The surface of ClpS covered by this nanobody combines an acidic loop with neighboring helices that carry both hydrophobic and negatively charged side chains. The target, the ATP-dependent Clp protease adapter protein of Gammaproteobacteria, delivers substrates to the ClpAP protease. All structures and binding effects described here are computed, and none is measured.

Target sequence: MSKDKSWLDFDHLAEDDLREALKPPSMYKVILMNDDYTPMEFVIDVLQKFFSYDVERATQLMLTVHYQGKAICGVFTAEVAETKVALVNKYARENDHPLLCTLEKA

Starting nanobody: QLQLVESGGGLVQPGGSLRLSCEASGFRVRFNNMGWYRQAPGKQRELVAFISFLGGTKYADSVKGRFTISRDNAKNTVYLQMNSLRPEDTAIYYCATMRTKLGRSGGGAEYWGKGTPVTVSS

Numbering runs sequentially along each chain and follows no antibody scheme. In the starting model, the binder's CDR3 lies along target residues N34 to M40 and sets L102 among target V43, M62 and V65. CDR1 meets the target's acidic E41, D45 and E56, while F53 of CDR2 rests on target M40 and L63. Each candidate is made from, and compared with, the best design so far, called the incumbent.

Candidate 1 combines F27H and F53D and ranks far worse than the starting design. No reliable complex is predicted. F27 in CDR1 only grazes target E41, whereas F53 covers target M40 and L63. A carboxylate is probably a poor partner for those nonpolar side chains, although the effects of the two swaps cannot be separated.

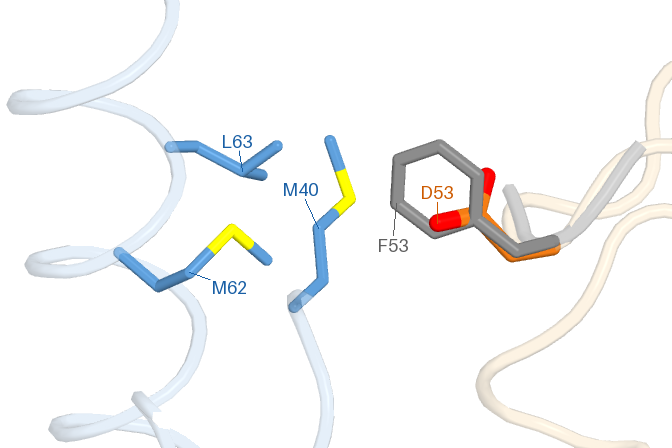
F53D is overlaid on the earlier pose, with the old side chain in gray, the new one in orange and target M40, M62 and L63 in blue. Each close-up shows one of several predicted models, with close polar atoms joined by dashes; the discussion ignores those that don't recur across predictions.

Candidate 2, with L54D and R99E, is computed to be strongly unfavorable. Its position on ClpS is uncertain. In the incumbent, L54 of CDR2 lightly touches target L63, and R99 of CDR3 forms a salt bridge with target E41. Reversing that charge plausibly turns attraction into repulsion, and the aspartate brings another negative charge toward an acidic surface.

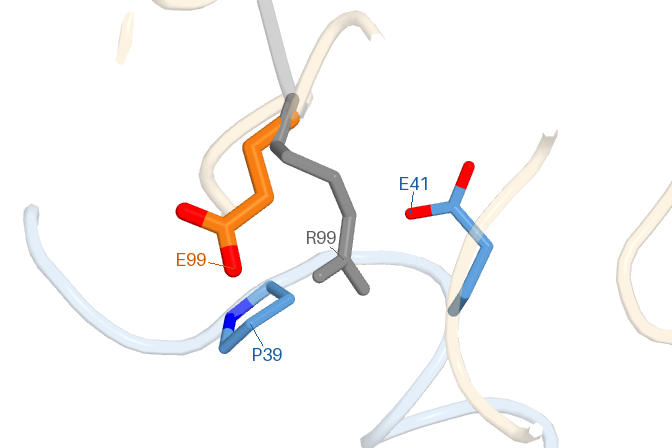
R99E is shown beside target P39 and E41.

With R28H and F31R in candidate 3, predicted binding is much weaker. The model cannot place this binder with confidence. R28 normally pairs with target E41 and D45, and F31 lies against target E41, I44 and V55. Histidine is shorter than arginine and mostly uncharged, while the new arginine brings a charge to a largely hydrophobic patch, so either CDR1 swap could be responsible.

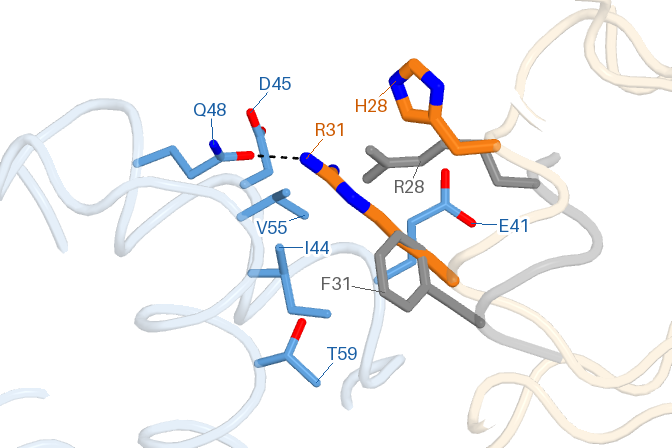
F31R and R28H appear with target E41, I44, D45, Q48, V55 and T59.

Candidate 4 carries K101R alone and ranks better. The CDR3 lysine only brushes target D36 through M40 and H66. Arginine settles against target Y37 and donates a hydrogen bond to its backbone. Since the charge is unchanged, the gain probably comes from the flat guanidinium group, which offers both a packing surface and several donors. This design becomes the incumbent.

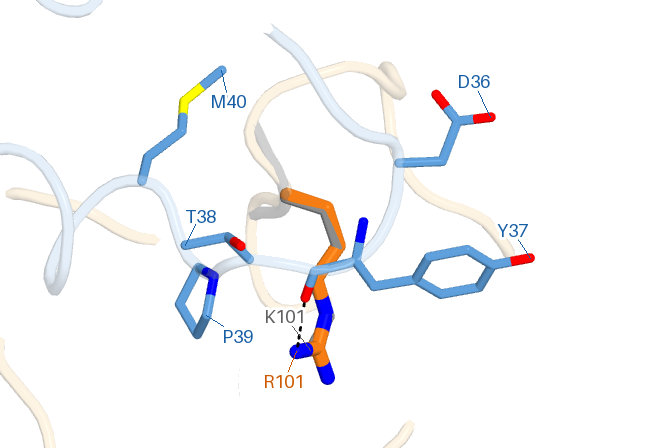
K101R is shown along target D36, Y37, T38, P39 and M40.

R101I and S105R, in candidate 5, are predicted to be highly deleterious. Isoleucine contacts target D36 and Y37, but its side chain cannot hydrogen bond to the Y37 backbone. Binder position 105, previously without a steady partner, gains only a faint contact with target H66. Binder R28 also loses its salt bridge to target D45, and the lost polar interactions may outweigh the new packing.

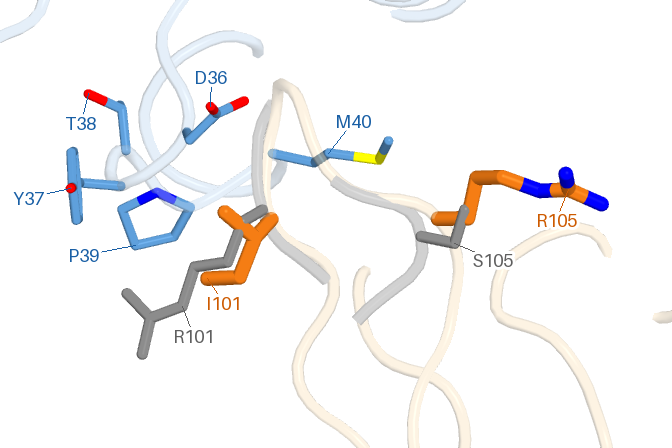
R101I and S105R are drawn with target residues D36 through M40.

Candidate 6 introduces N32S and ranks far worse. The incumbent's N32, in CDR1, hydrogen bonds to target E41, and the serine variant yields no dependable bound structure. Serine is also polar, but it may be too short to reach the carboxylate or to support the same loop shape.

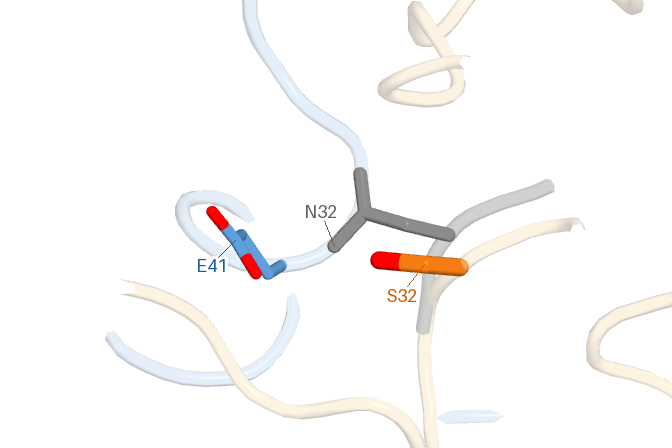
N32S is shown next to target E41.

Predicted binding is weaker for candidate 7, L102V. Valine keeps the main-chain hydrogen bonds to target T38 and H66 and still meets target V43, M62 and V65. It trades packing against target N34 and T38 for D35, while binder R101 gains contact with target D36. The smaller side chain probably fills this hydrophobic pocket less completely.

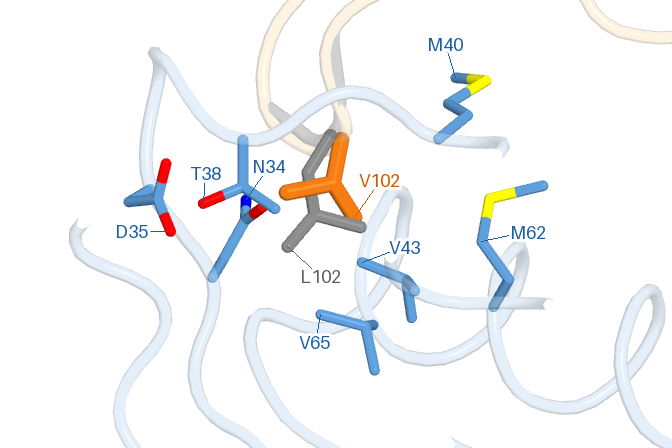
L102V appears among target N34, D35, T38, M40, V43, M62 and V65.

Candidate 8 pairs T100P with L102I and is computed to be favorable. Proline preserves threonine's packing and backbone hydrogen bond with target M40. Isoleucine retains the main-chain bonds and hydrophobic partners of leucine, giving up packing on target T38 while adding D35 and H66. Between them, binder R101 now also lies against target D36, T38 and P39, although binder G103 loses a hydrogen bond to target N34. Proline and the beta-branched isoleucine may restrict CDR3 to a shape that follows the target loop. Neither can be credited separately, and both are carried forward.

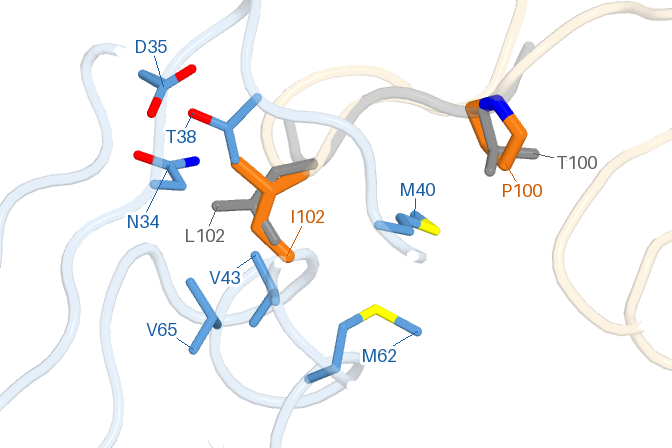
L102I and T100P are shown with target N34, D35, T38, M40, V43, M62 and V65.

Candidate 9, with R104K and A109P, is predicted to be beneficial. Lysine rests against target D36 as arginine does, and neither residue at binder position 109 makes steady contact with ClpS. The contacts do not explain the gain, though a stiffer CDR3 is one possibility. Both swaps join the incumbent.

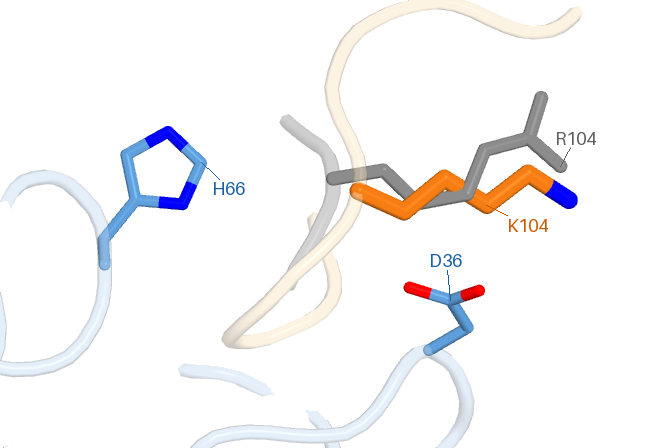
R104K is drawn with target D36 and H66.

F27Y and P100L make candidate 10 rank far worse. Tyrosine, like phenylalanine, only skims target E41, and leucine keeps proline's interactions with target M40. The differences lie nearby: binder R99 loses its salt bridge to E41, and R101 loses packing against target D36 and T38. Binder I102 and G103 gain contacts with target T38 and N34, respectively. The pattern suggests a shifted CDR3, although the tyrosine may also contribute.

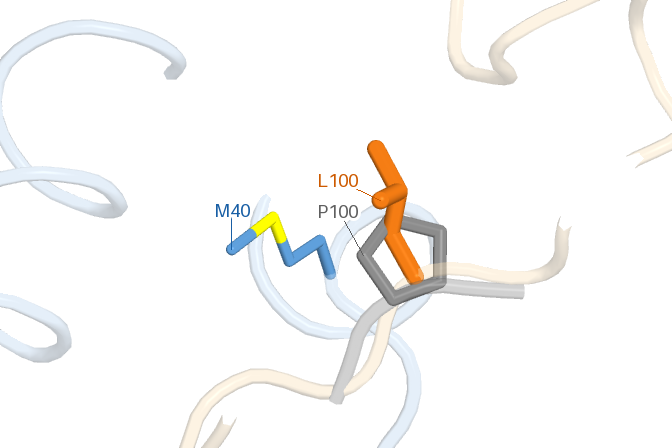
P100L is shown beside target M40.

For candidate 11, I102H with K104H, predicted binding is much weaker. No trustworthy arrangement of the complex emerges. A polar imidazole ring is probably ill suited to the space that I102 fills among target V43, M62 and V65. The second histidine also removes most of the positive charge beside target D36.

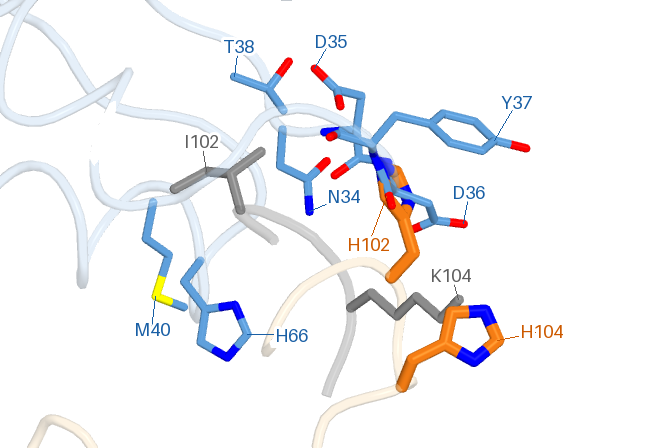
I102H and K104H are overlaid on the earlier pose, with target N34 through T38, M40 and H66.

Candidate 12 makes the single swap R28K, which is computed to be unfavorable. Lysine keeps the backbone hydrogen bond and packing with target E41, but the salt bridges to E41 and D45 disappear. Binder R99 also loses contact with target P39. Positive charge alone appears insufficient here, perhaps because spanning both carboxylates takes arginine's longer reach and broader tip.

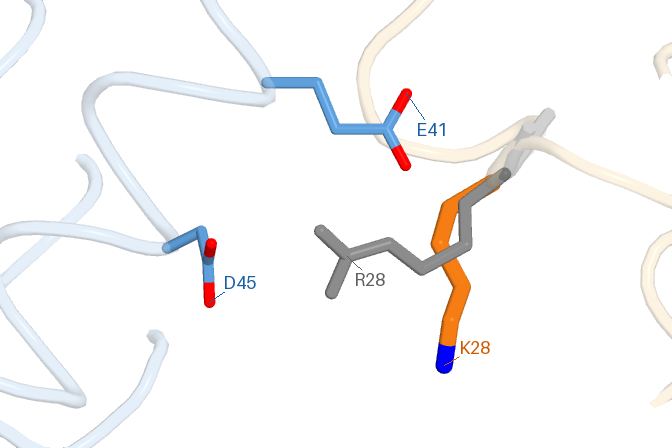
R28K appears with target E41 and D45.

Candidate 13, F27M, ranks worse. Both side chains make only marginal contact with target E41, so direct interactions offer little explanation. Elsewhere, binder R99 loses its packing against target P39. The aromatic ring may help to organize the binder's own loops in a way that flexible methionine does not.

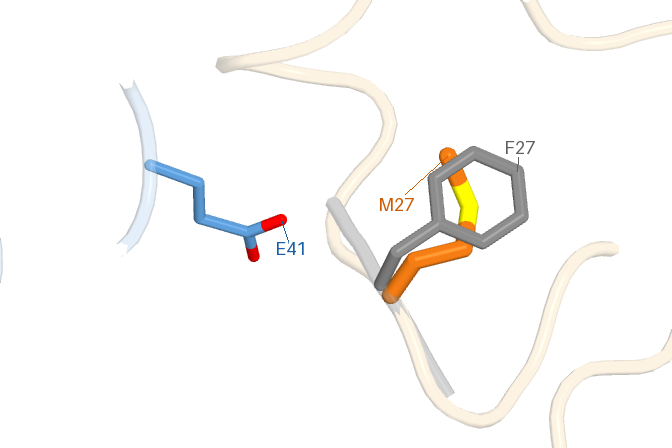
F27M is shown near target E41.

R28H together with I102N, in candidate 14, is predicted to be severely deleterious. The binder's placement becomes uncertain. These swaps remove the arginine that bridges target E41 and D45 and replace the pocket's hydrocarbon occupant with an amide. Burying that amide among target V43, M62 and V65 would probably strip it of water without supplying adequate hydrogen-bond partners.

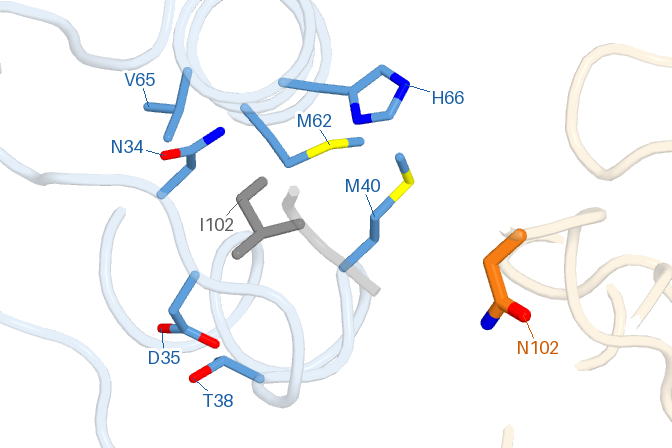
I102N is overlaid on the earlier pose among target N34, D35, T38, M40, M62, V65 and H66.

Candidate 15 carries R101G, and its predicted binding is far weaker. The model settles on no convincing complex. Glycine removes the side chain that runs along target D36 through P39 and bonds to the Y37 backbone. It also makes the main chain more flexible, so lost contact and a looser CDR3 may both matter.

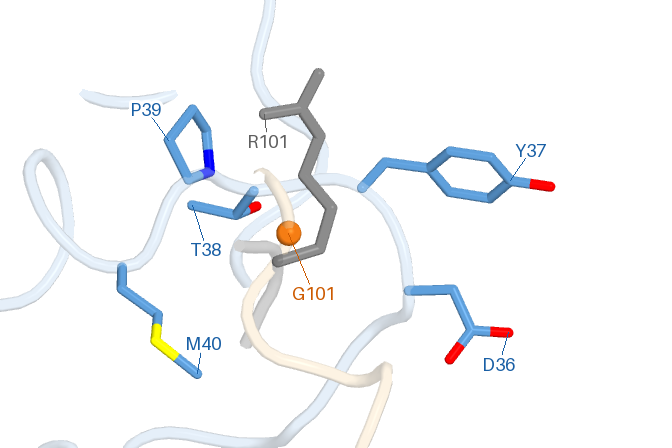
R101G is drawn with target D36, Y37, T38, P39 and M40.

Candidate 16 restores two starting residues through P100T and K104R and ranks worse. Threonine maintains the interactions with target M40, and arginine adds a hydrogen bond to the backbone of target D36, while binder R101 loses contact with target P39. The extra bond does not translate into a better design, possibly because the loop is less constrained without proline.

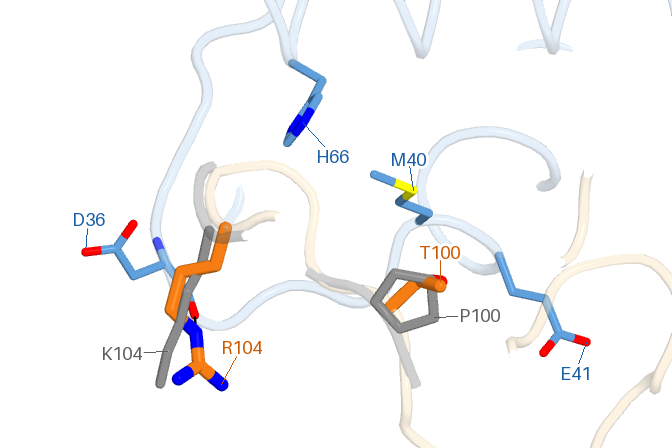
P100T and K104R are shown with target D36, M40, E41 and H66.

In candidate 17, R28H and R101L are computed to be strongly unfavorable. Histidine hydrogen bonds to target E41 but forms neither of arginine's salt bridges. Leucine contacts target D36, Y37 and P39, yet lacks the packing on T38 and the bond to the Y37 backbone. Binder R99 also loses its salt bridge to E41. New contacts from binder I102 to target T38 and from G103 to target N34 apparently cannot offset the depleted polar network.

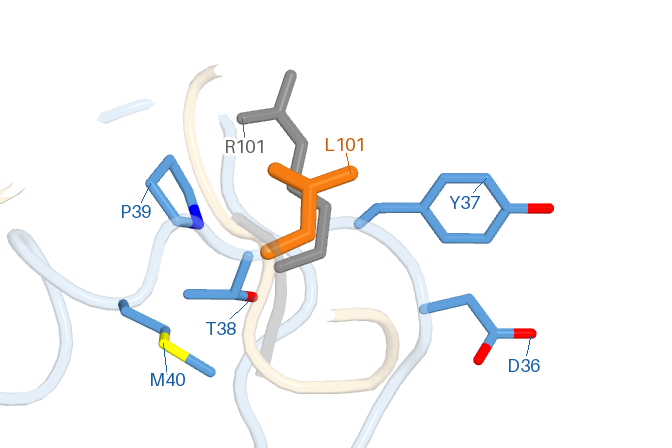
R101L appears alongside target residues D36 through M40.

Candidate 18, with I102L and K104N, is predicted to be roughly neutral, and the incumbent stays. Leucine keeps target N34, V43, M62 and V65 as partners but no longer packs against D35 or H66. Asparagine only brushes target D36 and H66, and binder G103 regains its hydrogen bond to N34. Both positions may tolerate these residues, or opposing effects may cancel.

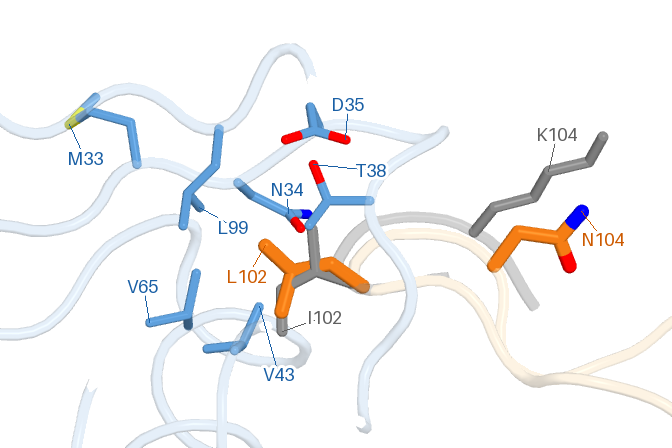
I102L and K104N are shown with target M33, N34, D35, T38, V43, V65 and L99.

Predicted binding is weaker with P100T and I102L in candidate 19. The interactions with target M40 and the hydrophobic pocket persist, and the bond from binder G103 to target N34 returns, but binder R101 loses packing against target D36 and T38. Taken with candidates 16 and 18, this hints that proline helps to position R101, although no candidate changes position 100 alone.

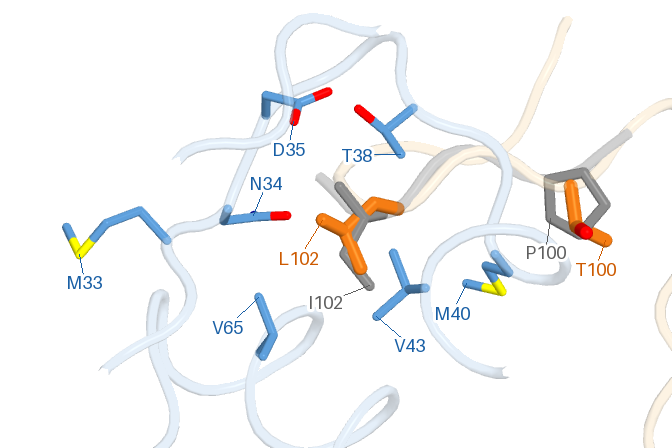
I102L and P100T are drawn with target M33, N34, D35, T38, M40, V43 and V65.

The best design overall is candidate 9, which carries T100P, K101R, L102I, R104K and A109P, all in CDR3. It ranks far better than the starting nanobody, and its interface is predicted with moderate confidence.

Final sequence: QLQLVESGGGLVQPGGSLRLSCEASGFRVRFNNMGWYRQAPGKQRELVAFISFLGGTKYADSVKGRFTISRDNAKNTVYLQMNSLRPEDTAIYYCATMRPRIGKSGGGPEYWGKGTPVTVSS

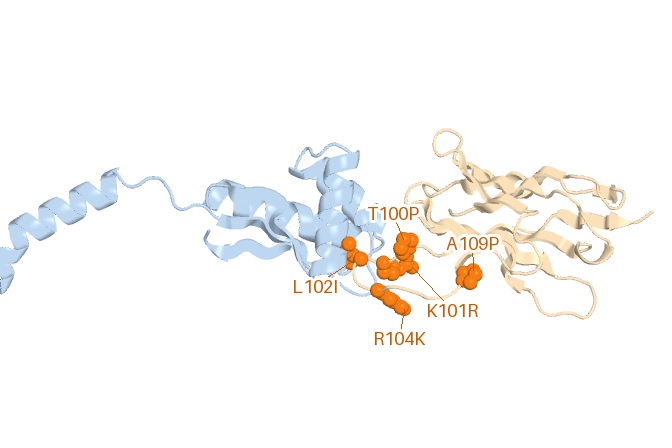
The final complex shows ClpS in pale blue and the nanobody in pale orange, with side chains that differ from the start as orange spheres.

Against this surface of ClpS, the predictions favor a CDR3 that follows the target loop through backbone hydrogen bonds and places an aliphatic side chain among target V43, M62 and V65. Isoleucine or leucine suits binder position 102, whereas valine appears too small. Arginine is preferred at 101, where it both packs along the loop and bonds to the backbone of target Y37. Prolines at 100 and 109 and lysine at 104 belong to the best combination, though their individual contributions remain unresolved.

Around target E41 and D45, the models favor keeping the binder's polar network of R28, N32 and R99, where even lysine is an inferior substitute for R28. They also support retaining the aromatic F31 and F53 over the hydrophobic helix surfaces, and F27 despite its slight contact. The changes to avoid are shortening binder positions 32 or 101 and, on the evidence of paired swaps, introducing polar groups at 102, charges against the hydrophobic patches or an acidic residue opposite target E41.